# Substitutions in a minibinder against the copper chaperone PCu(A)C

The starting design is a 63-residue minibinder that rests two helices and their connecting loop against strands and loops of its target, the copper chaperone PCu(A)C from Erythrobacteraceae. All structures and outcomes here are computed predictions, not measurements.

Target sequence: MNFARFAGLALLAAALPLAGCTGGNAPSETSADKSETGLEVTDARLVLPAVSGNPGAVYFNVENKGDRNVAIRSASVKGASSAMMHEMAEWDGEMVMGEMGPPMLQPGDKVSFEPGGKHVMAFDLDSSLVAGGKTELTLTIAGGKSVTAEADIKGPGDER

Starting binder sequence: DDDDDDEEIKEFLKLFFKRLRFEIKKLIRALKDPKGSIKQIFKYIRNIIKANKFLISFLKQLQ

The two are predicted to dock like this:
């Protein structure tokens, strides 16, 4: 049975109609109280490295609850000198970490930064960042606006 | 104002082309990979198409 090939084509066709539709006028309630970016960040946490001096890893979920397309320019972590968005990509049959292009979210889109997928590497962590504490993740979008979320600090080996 | 909108549009386009370059680089690498699969090639072609649809949606929102 070759239903797997037809299912693959159906998935492609379903994606095309959704992406190709004239949905640019989808109604979204934007009357009173919304964030400047439209982004909502949840479940943010910083996992400290097992070896002091190594970078930490930040995981979170982000959803575009606004009515505009958003492109994430950068991420930063309070108490880190710099941060970069990375993702795992498959090369030669193996998963390899590498730079990722800017995440792009249409209204209603969700992007997850989870172990084994996408993450933010946080470099040169300040010694004040200790397990059980809190820090802040900031995402900056095209245009310079940003959203800040509280991130729980986790020890190495507690990476959820 | 027009200056804020122009700057936001320019930055969005800059990030869009950065995303597009990353996806094209991945496609080229997948085409050169002797153990590369057709699934990988189609994945990056699909990602490129998705990025272009995202740009079109963004441009519609500017109207």
């Amino acid at each position: 049975m070759n239903f797997a090939r037809f299912a693959g084509l159906a998935l492609l066709a379903a994606a095309l109609p959704l992406a190709g539709c004239t949905g640019g006028n989808a109604p979204s309630e934007t009357s009173a109280d919304k964030s400047e970016t439209g982004l909502e960040v949840t479940d943010a946490r910083l996992v400290l490295p097992a070896v002091s001096g190594n970078p930490g890893a930040v995981y979170f979920n982000v959803e575009n609850k606004g009515d505009r397309n958003v492109a994430i320019r950068s991420a930063s972590v309070k108490g880190a000198s710099s941060a970069m968005m990375h993702e795992m990509a498959e090369w030669d049959g193996e998963m390899v970490m590498g730079e990722m292009g800017p995440p792009m979210l249409q209204p209603g889109d969700k992007v997850s930064f989870e172990p084994g997928g996408k993450h933010v590497m946080a470099f040169d962590l300040d010694s004040s960042l200790v397990a059980g504490g809190k820090t802040e993740l900031t995402l900056t979008i095209a245009g310079g606006k940003s959203v800040t979320a509280e991130a729980d600090i986790k020890g190495p080996g507690d990476e959820r | 104002d027009d200056d804020d909108d122009d700057e936001e549009i320019k930055e969005f386009l800059k990030l869009f082309f950065k995303r597009l370059r990353f996806e094209i680089k991945k496609l080229i690498r997948a085409l050169k990979d002797p153990k590369g699969s057709i699934k990988q090639i189609f994945k990056y072609i699909r990602n490129i198409i998705k990025a272009n649809k995202f740009l079109i949606s963004f441009l519609k929102q500017l109207q």

On the binder's first helix, E11 forms a salt bridge with target R73, while F12, L15 and F16 cover a patch that includes target A71, P102, M104 and A142. Farther along, binder K26, R29 and A30 gather around target W91, and the connecting loop meets target D92. The second helix brings binder F54, S57 and Q61 alongside target N69.

Each variant is compared with its parent, the best design so far.

## F16→R

Suppose F16→R is present. Is the design predicted to become a poorer binder? Yes, a far poorer one.

In the parent, binder F16 lies against target M104. With arginine, the binder cannot be placed reliably, so its new contacts are unknown. A charged group is probably a poor replacement for a nonpolar ring beside methionine. The parent is kept.

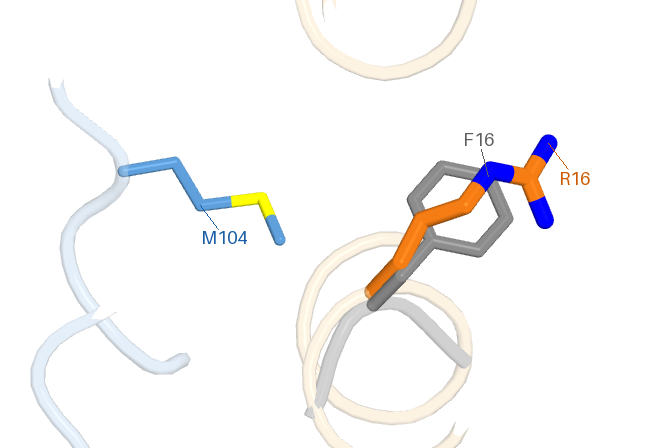
Binder F16→R beside target M104, with the old side chain in gray, the new one in orange and the target in blue. Here and below, any dashes link polar atoms that lie close in one sampled model; the text goes by what most predictions agree on, which may be fewer bonds.

## R29→F

Is R29→F predicted to be a gain-of-affinity substitution? No, modelled affinity is about the same.

Like the arginine, binder F29 rests against target W91, and it also reaches target V96. Binder D33 and P34 gain contact with that tryptophan, while binder K26 and Y44 lose it. The gains and losses may simply cancel, and R29 stays.

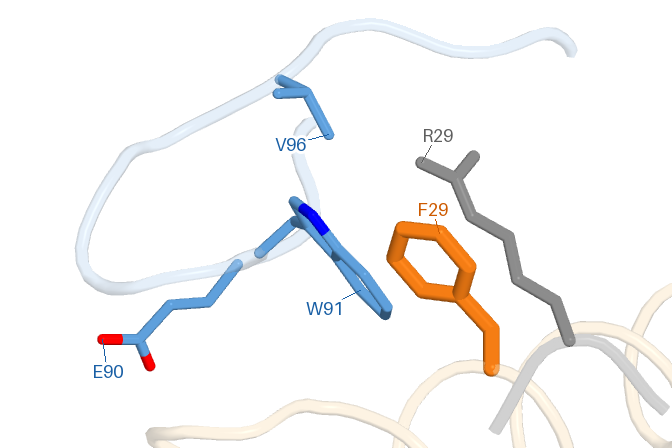
Binder R29→F with target E90, W91 and V96.

## R46→S

Does R46→S tend to improve or spoil predicted binding? It seems to do neither.

Binder position 46, on the second helix, makes no lasting contact with the target as either arginine or serine. That probably explains why losing a long, charged side chain matters so little. The substitution is not carried forward.

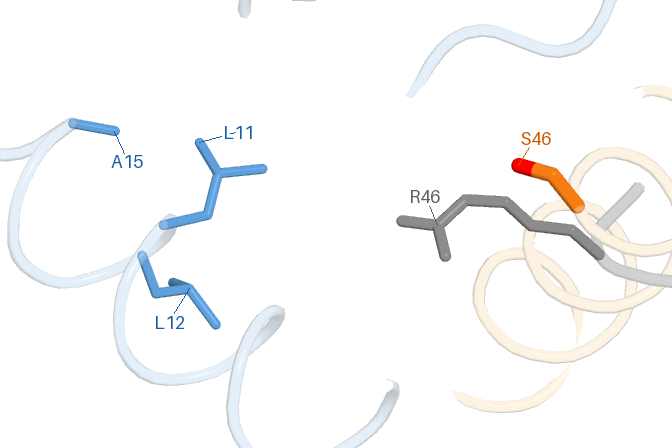
Binder R46→S, shown with target L11, L12 and A15.

## K60→F

Would you expect K60→F to destabilise the complex? No, its predicted stability stays about the same.

Near the end of the binder's second helix, neither the lysine nor the phenylalanine engages the target steadily. Extra hydrophobic surface presumably offers nothing without a partner to cover it. The parent is retained.

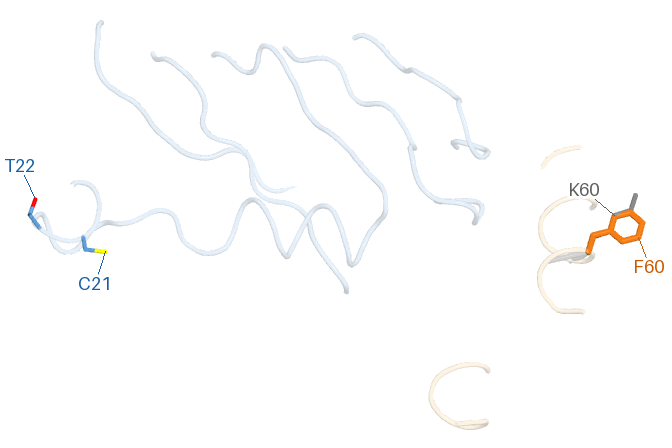
Binder K60→F, shown with target C21 and T22.

## L15→F

Is predicted binding enhanced in the L15→F variant? No, it is greatly diminished.

Binder L15 nestles among target A71, R73, P102 and A142. The phenylalanine variant has no dependable bound arrangement. Both side chains are hydrophobic, which suggests that the larger, rigid ring is the wrong shape for this space. Leucine stays.

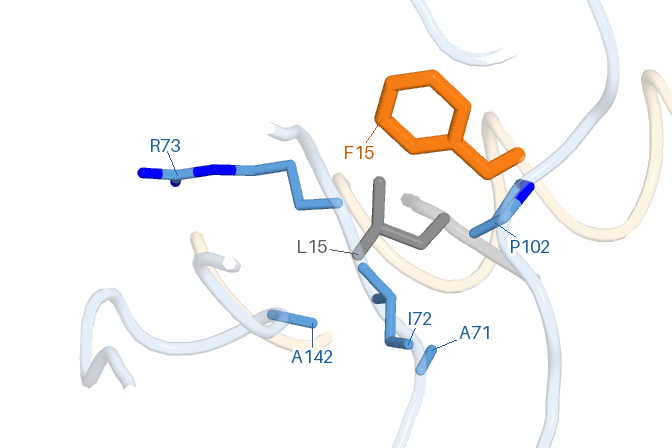
Binder L15→F among target A71, I72, R73, P102 and A142.

## F58→I

After F58→I, does predicted binding go down? Yes, it goes down.

Binder F58, on the second helix, only grazes target N69, and isoleucine makes no steady contact at all. Nearby, binder F54 loses its backbone hydrogen bond to target N69, and binder Q61 loses hold of target R68 and the N69 backbone. The ring may therefore help seat this stretch of helix. The substitution is dropped.

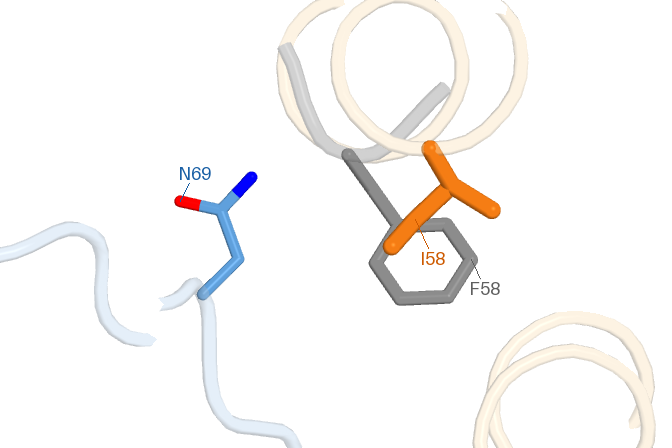
Binder F58→I beside target N69.

## R29→E

Suppose the binder carries R29→E. Is it expected to bind more poorly? Yes, its predicted binding is poorer.

Binder R29 leans on target W91, whereas the glutamate variant yields no trustworthy placement. Arginine's flat, positive end group suits an electron-rich aromatic ring, and a shorter, negative side chain probably does not. The parent is unchanged.

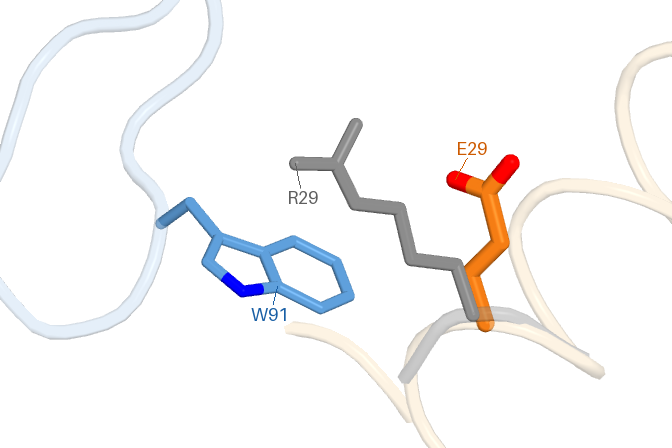
Binder R29→E beside target W91.

## K35→N

Does K35→N bring a gain in computed affinity? No, computed affinity is essentially unchanged.

In the binder's loop, K35 lies against target D92, while the shorter asparagine only brushes it. Giving up most of this contact, along with the positive charge, costs little, so it appears to be peripheral. K35 is kept.

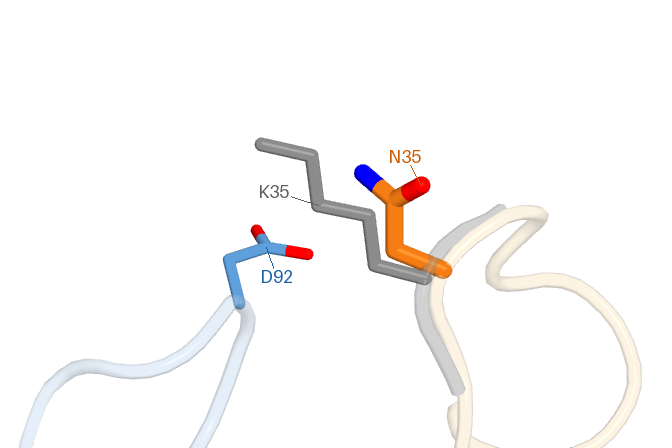
Binder K35→N near target D92, with the old binder overlaid on the new pose.

## E11→Y

Is E11→Y predicted to improve binding or to spoil it? It is predicted to spoil it badly.

Binder E11 pairs its negative charge with target R73 and also touches target A142. With tyrosine, the binder's position on the target becomes uncertain. A neutral ring cannot form the salt bridge, which is a likely cause, though its bulk may contribute. Glutamate stays.

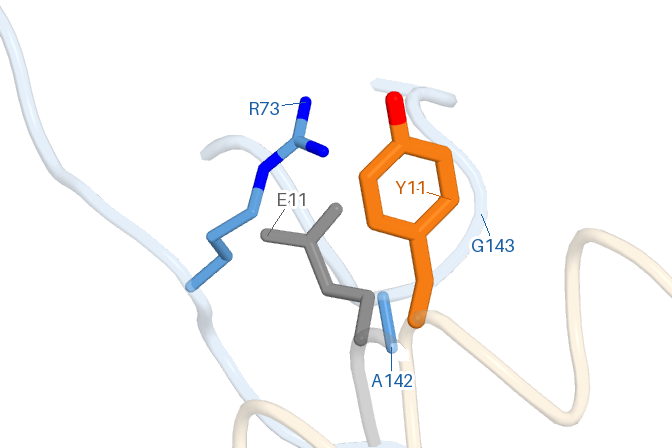
Binder E11→Y with target R73, A142 and G143.

## F54→I

Would you expect F54→I to make the complex less stable? No, the complex is predicted to be much more stable.

On the second helix, binder F54 contacts target N69, M104, L105 and Q106. Isoleucine keeps the packing with all but L105 and gives up the backbone hydrogen bond to N69. Elsewhere, binder F12 trades target A142 for V70 and M104, and binder Q40 settles against target E90. Binder S57 loses its hydrogen bond to target Q106, and binder E11 packs less closely with target R73 but keeps the salt bridge.

The smaller, branched side chain may let both helices fit better around target M104. This variant becomes the parent.

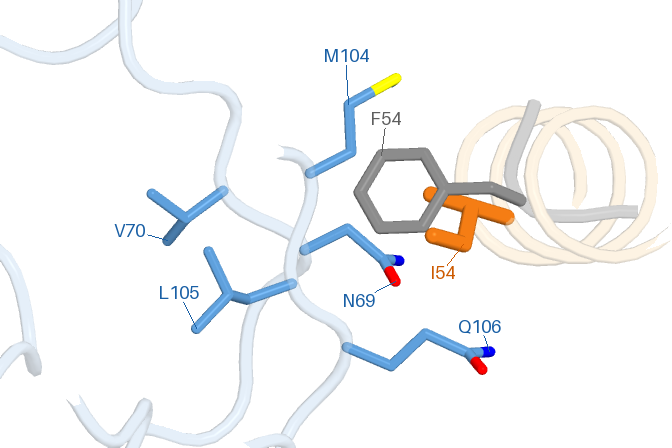
Binder F54→I with target N69, V70, M104, L105 and Q106.

## R29→Q

Does R29→Q enhance modelled binding? No, it sharply diminishes it.

Binder Q29 still touches target W91. However, binder K26 loses that tryptophan, binder D33 loses its hydrogen bond to the target D92 backbone, and binder Q40 no longer packs against target E90. Since phenylalanine is tolerated in the earlier parent and glutamate is not, a broad, flat group may matter more here than positive charge. R29 stays.

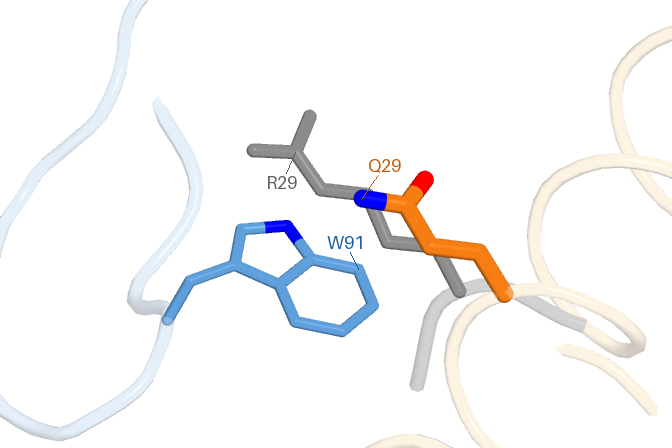
Binder R29→Q beside target W91.

## S57→G

With S57→G, is binding expected to fall? Yes, predicted binding falls.

Binder S57 forms a hydrogen bond with target N69, whereas glycine scarcely reaches it. Packing between binder Q40 and target E90 is also lost. The missing hydroxyl is a plausible cause, and glycine's flexibility may loosen the second helix as well. Serine is retained.

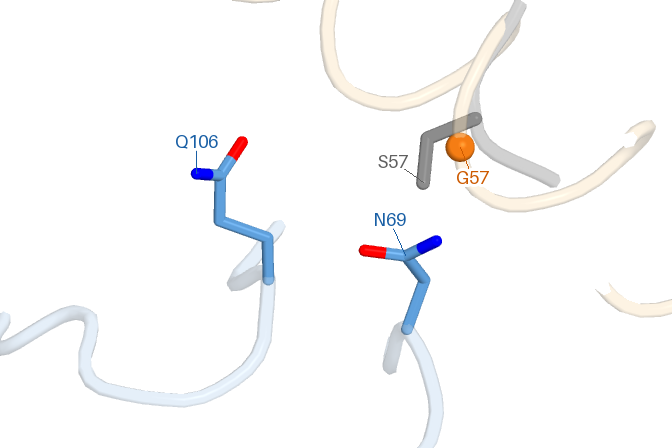
Binder S57→G with target N69 and Q106.

## E11→K

Suppose E11→K is introduced. Does that make a poorer binder in the predictions? Yes, a far poorer one.

In the parent, binder E11 forms a salt bridge with target R73, touches target A142 and hydrogen-bonds to the target G143 backbone. No convincing docked arrangement emerges with lysine. Reversing the charge probably turns attraction to the arginine into repulsion. The substitution is discarded.

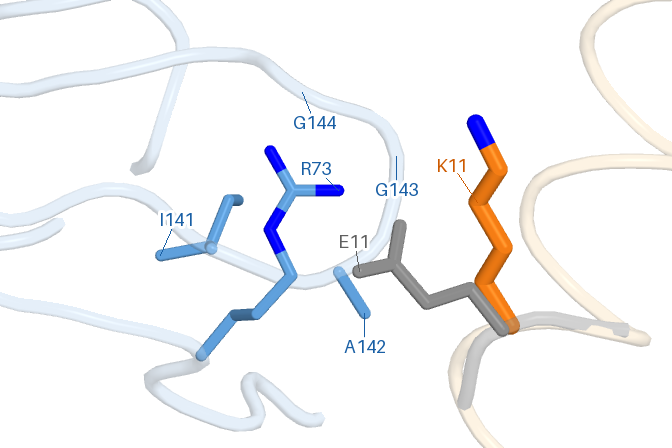
Binder E11→K with target R73, I141, A142, G143 and G144.

## E11→H

Is E11→H expected to be a gain-of-affinity substitution? No, it greatly reduces predicted affinity.

Binder H11 preserves the contact with target A142 and the hydrogen bond to target G143, but not the salt bridge to target R73. Binder E8 also loses target G143, while binder F12 regains target A142. Together with tyrosine and lysine, histidine points to negative charge as the feature that matters here. E11 stays.

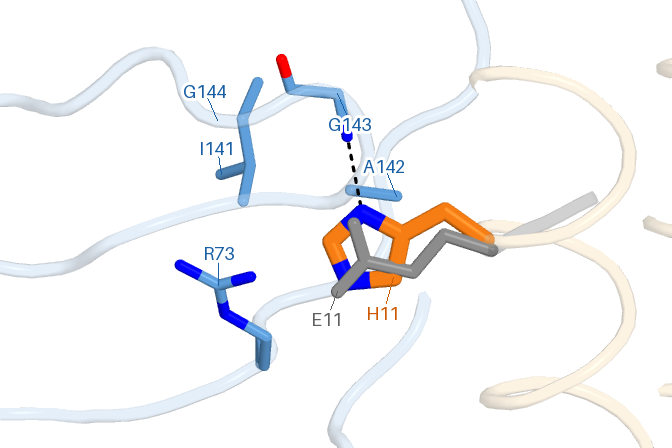
Binder E11→H near target R73 and I141 to G144, with the old binder overlaid on the new pose.

## L15→I

Does L15→I tend to help or harm computed binding? It harms it greatly.

Binder I15 meets target A71, R73, P102 and A142, just as leucine does. Binder E11 and F12 even gain packing with target R73 and A142, respectively, so the contacts do not explain the result. Isoleucine's branching next to the backbone might strain the helix or the fit. The parent is kept.

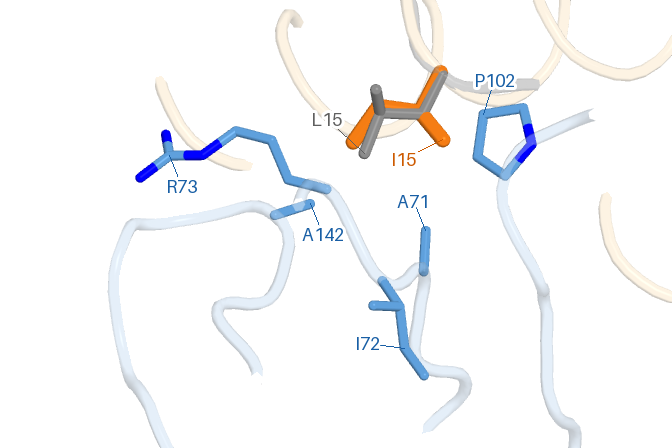
Binder L15→I among target A71, I72, R73, P102 and A142.

## F58→Y

Would you expect F58→Y to destabilise the complex? No, the complex is predicted to be stabilised.

Where binder F58 only skims target N69, tyrosine rests against it. Binder F12 also regains target A142, and binder I54 reaches target L105. Unlike isoleucine at position 58, tyrosine keeps the ring, and its hydroxyl adds reach and polarity that may suit the asparagine. The substitution is carried forward.

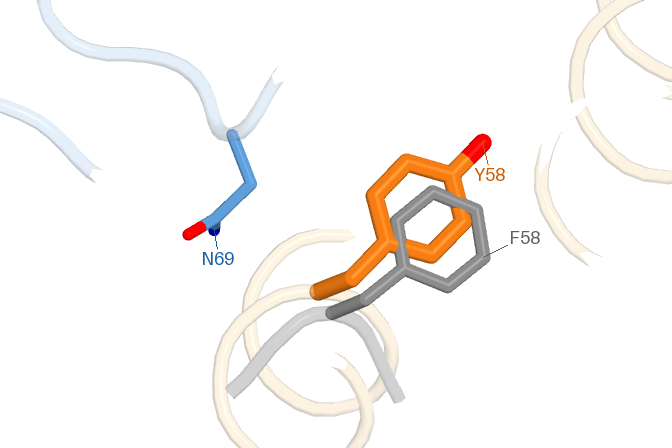
Binder F58→Y beside target N69.

## The design with F54→I and F58→Y

The best design overall combines F54→I and F58→Y. Its predicted binding is far better than that of the starting design, and its interface is modelled with confidence.

Final binder sequence: DDDDDDEEIKEFLKLFFKRLRFEIKKLIRALKDPKGSIKQIFKYIRNIIKANKILISYLKQLQ

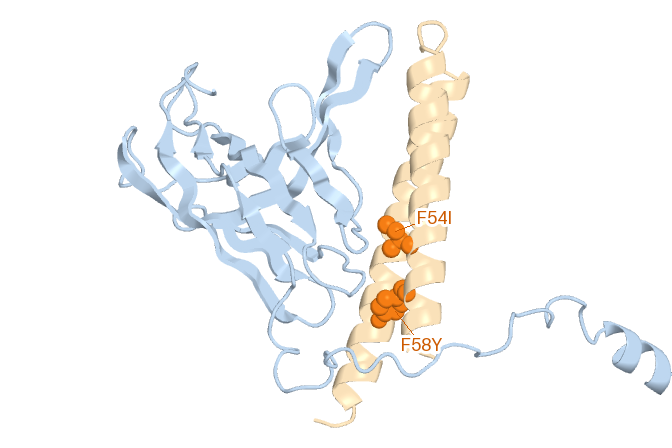
The whole final complex, with the target in pale blue, the binder in pale orange and the F54→I and F58→Y side chains as orange spheres.

## What this target wants from a binder

On the binder's first helix, the predictions favor glutamate at position 11 to pair with target R73, leucine at 15 between target A71, R73, P102 and A142, and nonpolar phenylalanine at 16 against target M104. Binder position 29 does best with a broad, flat group, arginine or phenylalanine, against target W91. Binder F12, R19, F22 and K26 also line the interface, though no variant tests them.

On the second helix, the predictions favor compact, hydrophobic isoleucine at binder position 54, beside target M104. Target N69 is best served by a hydrogen-bonding serine at binder position 57 and an aromatic ring at 58, preferably tyrosine. The substitutions tried at binder positions 35, 46 and 60 make little difference.

In the binder, the predictions argue against removing the negative charge at 11, replacing leucine at 15 even with isoleucine or phenylalanine, and placing arginine at 16, glutamate or glutamine at 29, glycine at 57 or isoleucine at 58.